The target was 2'-5' RNA ligase from Burkholderiales.

Target sequence: MPYFMPADAFSAPTYIVLDLPQPACAEVLAMRQRFDQYQAGLPPEITVAGSSGVGTIAQGQDPLHVFRAVAAVARRHLPFACSFESMRRFPGVPVFWLCPRDRAPFDALHRALLDSGIKFDGSPFPFNPHCTISSTIELSKHQETELLTSPVPQMEFFLDELRVYQVAGREAHLLQSFALGG

Starting minibinder sequence: SEESVEEALKRLGNKALYRVYQVLKKYPNSPKVRRAIRALESLVEVLLNSDADSEEISEKLEEFSDEFGELFR

Modelled complex:
């Protein structure tokens, strides 16, 4: 059943993501706990509408229209396997992230969202599916080296839901979930 | 006269913040990037203020961290 929200429901940054299931979730949180207390407080996820590509959900849209469009995208895409291939750093900034081994399912979801009729804010960055480990500016050079040489989680896990999150301060608020294939 | 963010960062001597600014300034047309730069500016001002207490510094650091984290979420 779609959730009804006010017309300004997307006034704070609103993302479409796939949350990491256990035990991958716990492993990422353990890495975050060592390096970035801000990231350690957020659910581990891979974003398909957020910092790159189409951007966050633009405000001023009917929430029912948006949620129906996300549901339609979710119904058309099966759950899929994911694993991480490497720890990477964005050039010139202290942002460290896990790179999915196969980005094709994320690219397919992202393209479907682009074509969905949802209005997005845009982004200066090309779409890049990733799981952030640390974005703190307080890391020492030693800590950055430790992060880059950290063992990458080796397990394969299934991603089976699109989730719509709104971020307020340091909290992520789940607005709605949509099962892939469902 | 007001000091530019770049001049203030050089005076502060924090290499990590300076590099972050050099990346962010490449995207002047992004409203999210402009917000992060404004938050960085406020943080630098507090870091250079000899009278600022740890709570004031922590508040500005948190504000910048939130804006910066959003850029890469």
């Amino acid at each position: 059943m779609p959730y009804f929200m006010p017309a300004d429901a997307f006034s704070a940054p609103t993302y479409i993501v796939l949350d990491l299931p256990q035990p991958a979730c716990a492993e990422v949180l353990a890495m975050r706990q060592r390096f970035d207390q801000y990231q350690a407080g957020l659910p581990p996820e891979i974003t398909v509408a957020g910092s790159s590509g189409v951007g966050t959900i633009a405000q001023g849209q009917d929430p029912l229209h948006v949620f129906r469009a996300v549901a339609a995208v979710a119904r058309r895409h099966l759950p899929f396997a994911c694993s991480f291939e490497s720890m990477r750093r964005f050039p010139g900034v202290p942002v460290f992230w896990l790179c999915p081994r196969d980005r094709a399912p994320f690219d397919a979801l992202h393209r479907a969202l682009l074509d969905s009729g949802i209005k997005f804010d845009g982004s200066p960055f090309p779409f890049n599916p990733h799981c952030t480990i640390s974005s703190t500016i307080e890391l020492s050079k030693h800590q950055e080296t430790e992060l880059l040489t950290s063992p990458v989680p080796q397990m394969e896990f299934f991603l089976d839901e699109l989730r719509v999150y709104q971020v307020a301060g340091r909290e992520a608020h789940l607005l709605q979930s949509f099962a892939l294939g469902g | 006269s007001e000091e530019s963010v770049e001049e203030a960062l050089k005076r502060l001597g924090n290499k990590a913040l300076y590099r972050v600014y050099q990346v962010l300034k490449k995207y002047p047309n992004s409203p999210k990037v402009r917000r992060a730069i404004r938050a960085l500016e406020s943080l630098v001002e507090v870091l250079l203020n000899s009278d600022a207490d740890s709570e004031e510094i922590s508040e500005k650091l948190e504000e910048f961290s939130d804006e910066f984290g959003e850029l890469f979420r």

All structures and binding outcomes described here come from computational prediction, and none was measured.

## Variant 1: position 71

Mutating the binder's L to F at position 71 greatly reduced predicted binding relative to the starting design. L71, in helix 4, had only grazed the target's S51 and F125. With F there, the binder could not be placed on the target with confidence. The site may lack room for a rigid aromatic ring, although the sparse original contacts did not explain so large a loss. The starting design remained the running best.

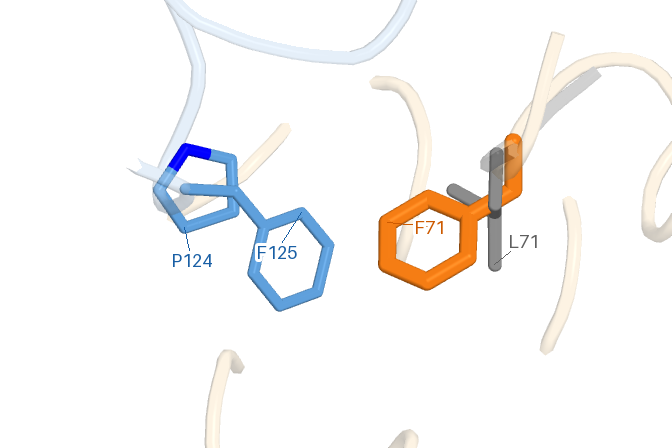
L to F at position 71 is shown near the target's P124 and F125, with the old side chain in gray, the new one in orange and target residues in blue. Each close-up shows one of several predicted models, with close polar atoms joined by dashes; the discussion ignores those that don't recur across predictions.

## Variant 2: position 27

With Y to A at position 27, the design ranked far lower. From a binder loop, Y27 had rested against the target's P124 and F125, and its truncation left no reliable model of the complex. Aromatic rings stack well against proline and phenylalanine, and a methyl group probably could not cover this patch. The mutation was discarded.

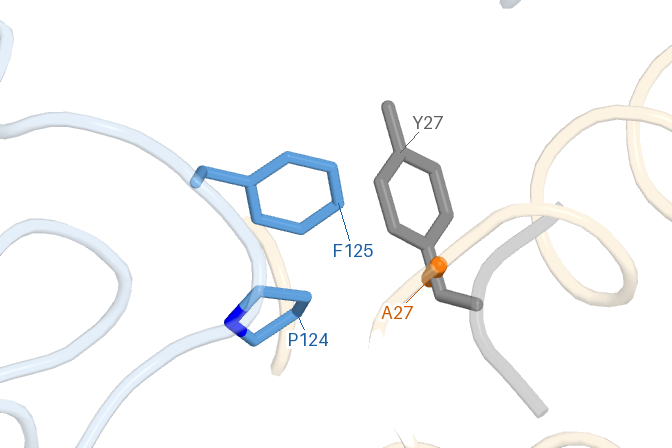
Y to A at position 27 is shown with the target's P124 and F125.

## Variant 3: positions 68 and 72

Combining F to Y at position 68 with F to W at position 72 weakened the modelled interaction. In helix 4, F68 had lain against the target's V93, P94, V95 and I137, whereas Y68 retained only I137. W72 kept the old contacts with the target's F90, V93, V95 and H130, reached F125 and added a backbone hydrogen bond to T132. The binder's L61 and F64 both lost contact with I137. The larger rings may have shifted the helix, but the loss could not be assigned to either mutation, and neither was kept.

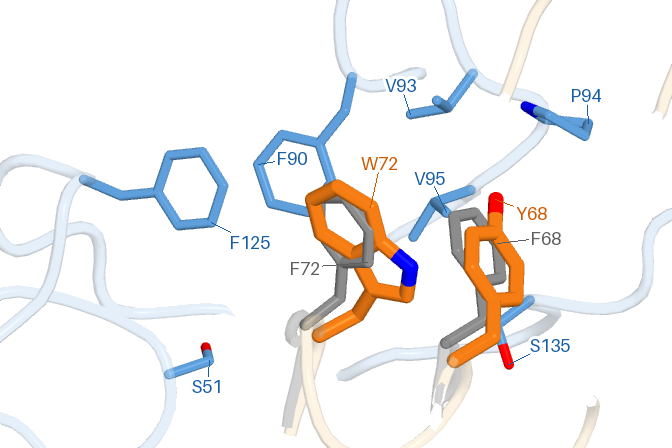
F to Y at position 68 and F to W at position 72 are shown with the target's S51, F90, V93, P94, V95, F125 and S135.

## Variant 4: position 72

F to Y at position 72, made alone, improved predicted binding. Like F72, Y72 nestled against the target's F90, V93 and V95 and hydrogen-bonded through its backbone to H130. It also reached F125 and formed a backbone hydrogen bond to T132. The slightly longer side chain plausibly fitted this hydrophobic site more fully, although W had made the same contacts, so they did not guarantee a better design. This variant became the running best.

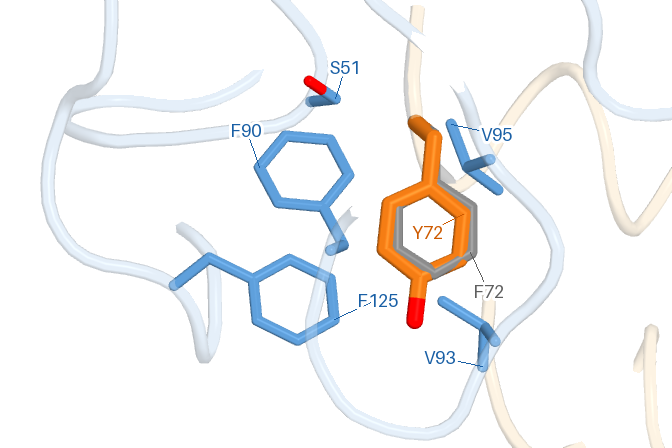
F to Y at position 72 is shown with the target's S51, F90, V93, V95 and F125.

## Variant 5: positions 30 and 61

A variant carrying S to H at position 30 and L to G at position 61 was expected to be a much weaker binder. The loop residue S30 had touched the target's P124, and H30 added contact with S123 and a hydrogen bond to the backbone of G122. In helix 4, L61 had leaned on the target's I137 and E138, while G61 made no lasting contact.

Elsewhere, the binder's E70 moved from the target's P13 to Y38 and V167, and Y72 lost its bond to T132. Glycine removes the side chain and tends to destabilize helices, which made it the likelier cause, but it was not tested alone. Both mutations were dropped.

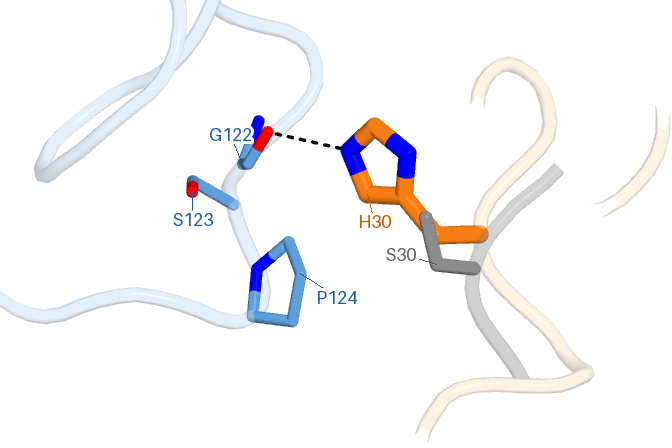
S to H at position 30 is shown with the target's G122, S123 and P124.

## Variant 6: position 68

F to Y at position 68, this time as the only mutation to the running best, ranked far lower. F68 had been surrounded by the target's V93, P94, V95, S135 and I137, and no dependable bound arrangement emerged with Y68. Burying a hydroxyl among mostly nonpolar groups costs hydration and takes up space, which probably accounted for the loss. The same mutation may therefore have contributed to the decline in variant 3. F68 was retained.

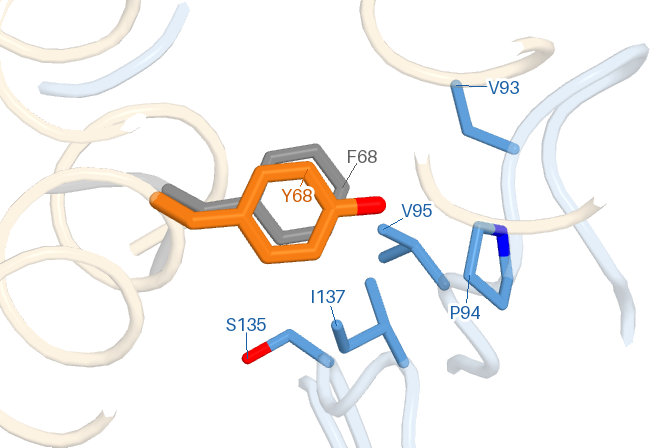
F to Y at position 68 is shown with the target's V93, P94, V95, S135 and I137.

## Variant 7: position 70

The modelled interaction became stronger with E to M at position 70. E70, in helix 4, had contacted the target's P13 and hydrogen-bonded to Y15. M70 bonded to Y15 through its backbone, while the binder's R73 exchanged a hydrogen bond to the target's Y38 for a salt bridge with E45. An uncharged, helix-favoring side chain may have suited the surroundings of P13 and Y15, though the contacts gave no clear explanation. M70 was carried forward.

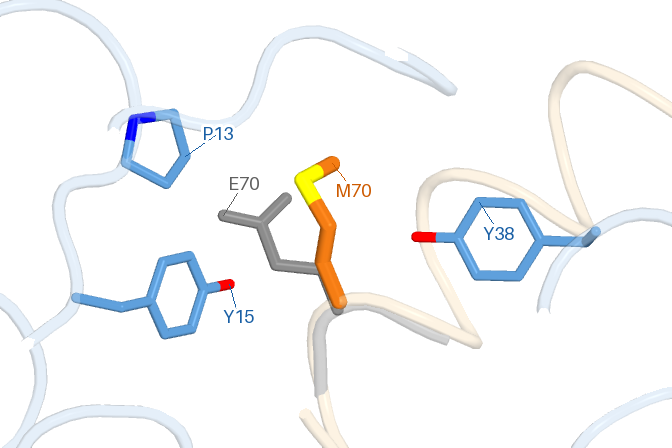
E to M at position 70 is shown with the target's P13, Y15 and Y38.

## Variant 8: position 16

Changing A to K at position 16 improved predicted binding. A16, in helix 2, had scarcely reached the target's I137. K16 lay along P94 and I137, hydrogen-bonded to the backbone of I137 and L139, and formed a salt bridge with E144. Lysine appeared to suit the site because its hydrocarbon stem could cover nonpolar surface while its charged tip met backbone carbonyls and an acid. Although the binder's R73 lost a backbone hydrogen bond to the target's T47, this variant became the running best.

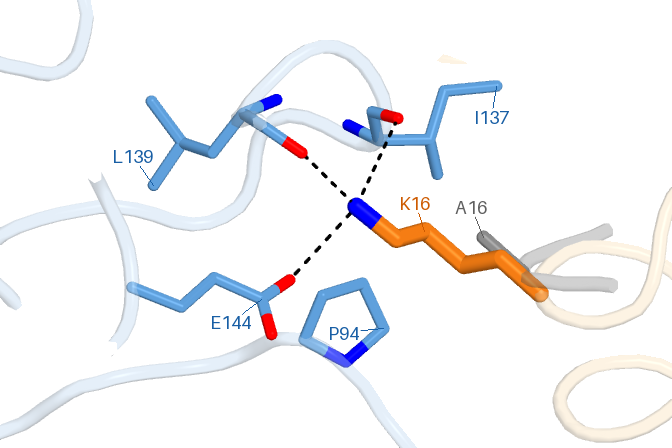
A to K at position 16 is shown with the target's P94, I137, L139 and E144.

## Variant 9: position 20

V to I at position 20 left predicted binding essentially unchanged. Both side chains met the target's P94 from helix 2. The target's I137 gained contact with the binder's F68 but lost it with L17. The extra carbon apparently found little new surface to cover, and V20 stayed.

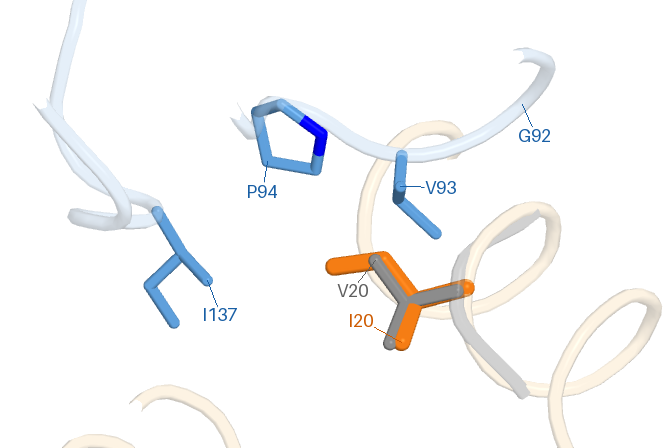
V to I at position 20 is shown with the target's G92, V93, P94 and I137.

## Variant 10: position 30

With S to Y at position 30, the design ranked about level with the running best. Y30 extended the loop's contact from the target's P124 to G122 and S123. The binder's K32 also gained a hydrogen bond to the backbone of the target's G50, and Y72 a backbone bond to S51. These additions brought no clear benefit, perhaps because the ring lay on an exposed rim. S30 was kept.

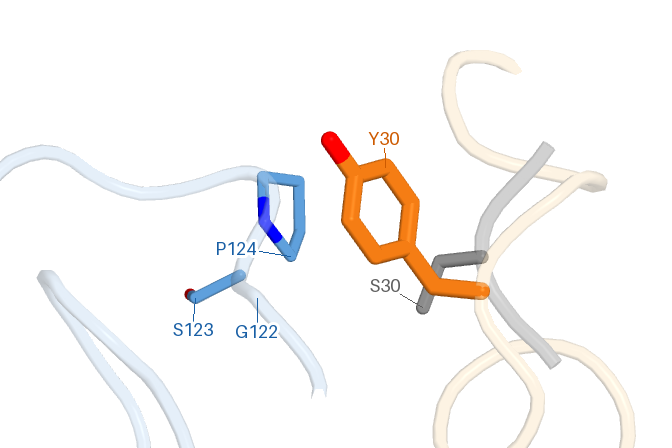
S to Y at position 30 is shown with the target's G122, S123 and P124.

## Variant 11: positions 16 and 70

K to E at position 16, together with M to Q at position 70, reduced predicted binding. E16 still touched the target's P94 and formed a salt bridge with R89, but it lost the backbone hydrogen bonds to I137 and L139 and placed a negative charge near E144. M70 had rested on the target's P13, whereas Q70 only brushed this and nearby residues. Charge repulsion and looser packing could each have contributed, and neither mutation was adopted.

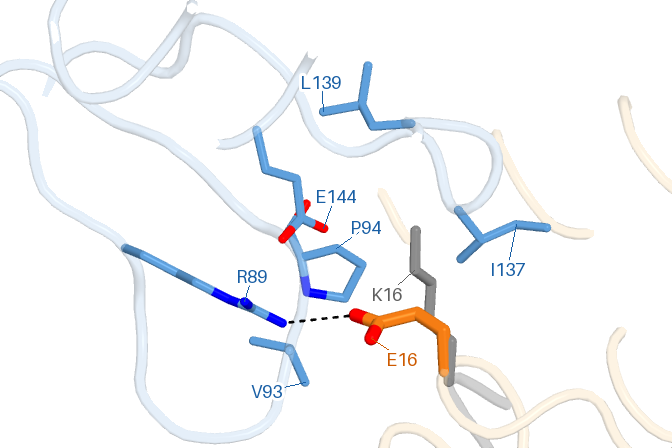
K to E at position 16 is shown with the target's R89, V93, P94, I137, L139 and E144.

## Variant 12: position 16

The modelled interaction weakened sharply with K to Y at position 16. The salt bridge to the target's E144, the backbone hydrogen bonds and the packing on P94 all disappeared. Y16 made only glancing contact with the target's I137, L139, S140, K141 and E144. Taken with A and E at this position, the result suggested that the site favored a flexible, positively charged side chain and that size alone was insufficient. K16 remained.

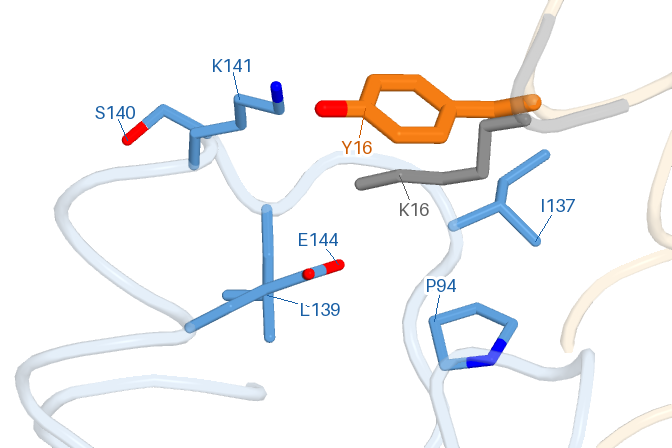
K to Y at position 16 is shown with the target's P94, I137, L139, S140, K141 and E144.

## Variant 13: positions 71 and 72

Pairing L to A at position 71 with Y to F at position 72 gave a design that ranked far lower. A71 kept a faint contact with the target's S51 but no longer reached F125. F72 held the same hydrophobic partners as Y72, while its backbone hydrogen bond moved from the target's H130 to S51. The binder's K16 lost contact with the target's P94, and K32 lost its bond to T56.

Variant 4 had already favored Y over F, so the reversion probably contributed. L71 may also have helped seat the helix, but the effects were not separated. The running best was unchanged.

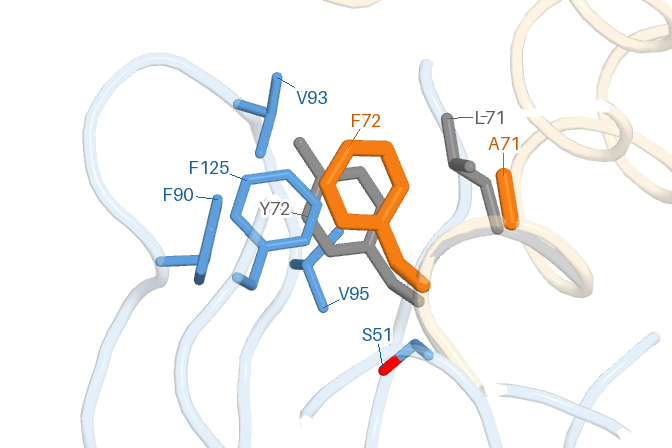
L to A at position 71 and Y to F at position 72 are shown with the target's S51, F90, V93, V95 and F125.

## Variant 14: positions 19 and 65

A design with R to D at position 19 and S to Q at position 65 was expected to be a stronger binder. In helix 2, R19 and D19 alike only skimmed the target's G92. In helix 4, S65 had made no stable contact, whereas Q65 lay against the target's T136 and I137 and hydrogen-bonded to T136 and the backbone of I137. The binder's V20 also gained contact with the target's V93.

The reach and amide group of glutamine offered the more visible explanation. However, R19 had been near the target's R89 in the starting design, so the charge reversal may also have helped. Both mutations were carried forward.

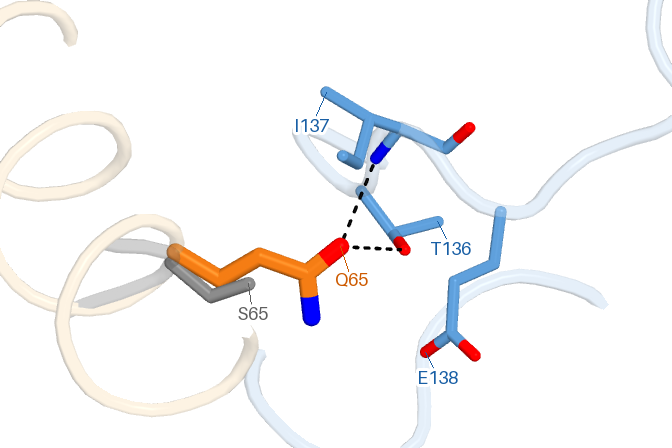
S to Q at position 65 is shown with the target's T136, I137 and E138.

## Variant 15: position 30

S to Y at position 30, repeated on the new running best, again left predicted binding about the same. As before, Y30 spread from the target's P124 onto G122 and S123. Gains elsewhere, including a hydrogen bond from the binder's K32 to the target's G50 backbone, came with the loss of the V20 contact with the target's V93 and the Y72 bond to T132. Extra coverage of this loop again appeared to add little, and S30 stayed.

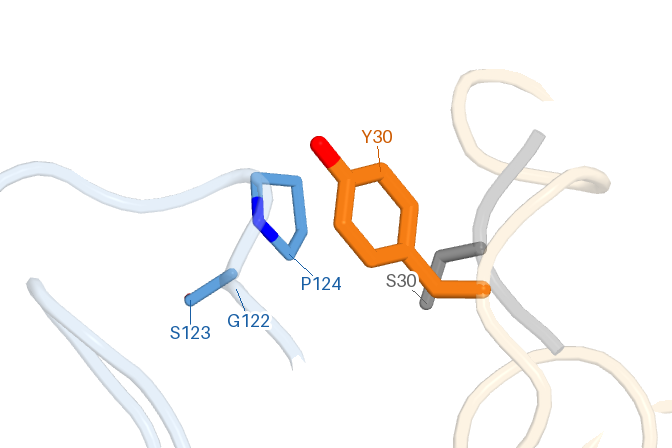
S to Y at position 30 is shown on this later design with the target's G122, S123 and P124.

## Variant 16: position 61

The modelled interaction held roughly steady with L to K at position 61. K61 traded the packing of L61 on the target's I137 and E138 for a salt bridge with E138, and the binder's K16 lost its hydrogen bond to the I137 backbone. The new charge pair may have offset these losses. Unlike the glycine in variant 5, lysine also preserved a long, helix-compatible side chain. L61 was retained.

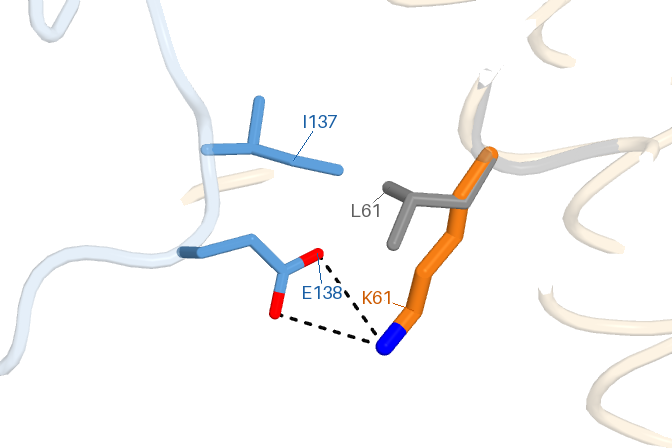
L to K at position 61 is shown with the target's I137 and E138.

## Overall best design

Variant 14 was the overall best, ranking far higher than the starting design with a confidently predicted interface. It carried A to K at position 16, R to D at position 19, S to Q at position 65, E to M at position 70 and F to Y at position 72.

Final sequence: SEESVEEALKRLGNKKLYDVYQVLKKYPNSPKVRRAIRALESLVEVLLNSDADSEEISEKLEEFQDEFGMLYR

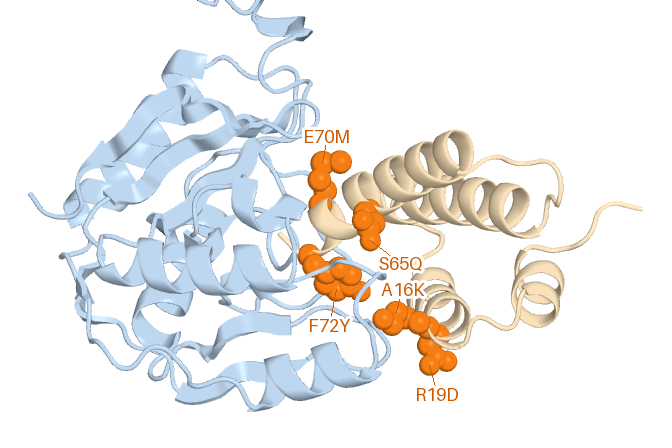
The whole final complex is shown with the target in pale blue, the binder in pale orange and the side chains that differ from the start as orange spheres.

## What the predictions favored

The predictions favored aromatic side chains on the target's hydrophobic loops: F at binder position 68 against V93, P94 and V95, Y at position 72 against F90, V93, V95 and F125, and Y at position 27 against P124 and F125. Beside these, they favored K at position 16, reaching the target's E144 and nearby backbone, and M over E at position 70 near P13. Q at position 65, bonded to the target's T136 and I137, was favored in combination with D at position 19.

Binder positions 20, 30 and 61 tolerated I, Y and K respectively, without gain. The mutations to avoid were a hydroxyl on the ring at position 68, truncation at position 27, and aromatic replacement of K16 or L71. E at position 16, G at position 61 and A at position 71 were also suspect, although each was tested only alongside another mutation.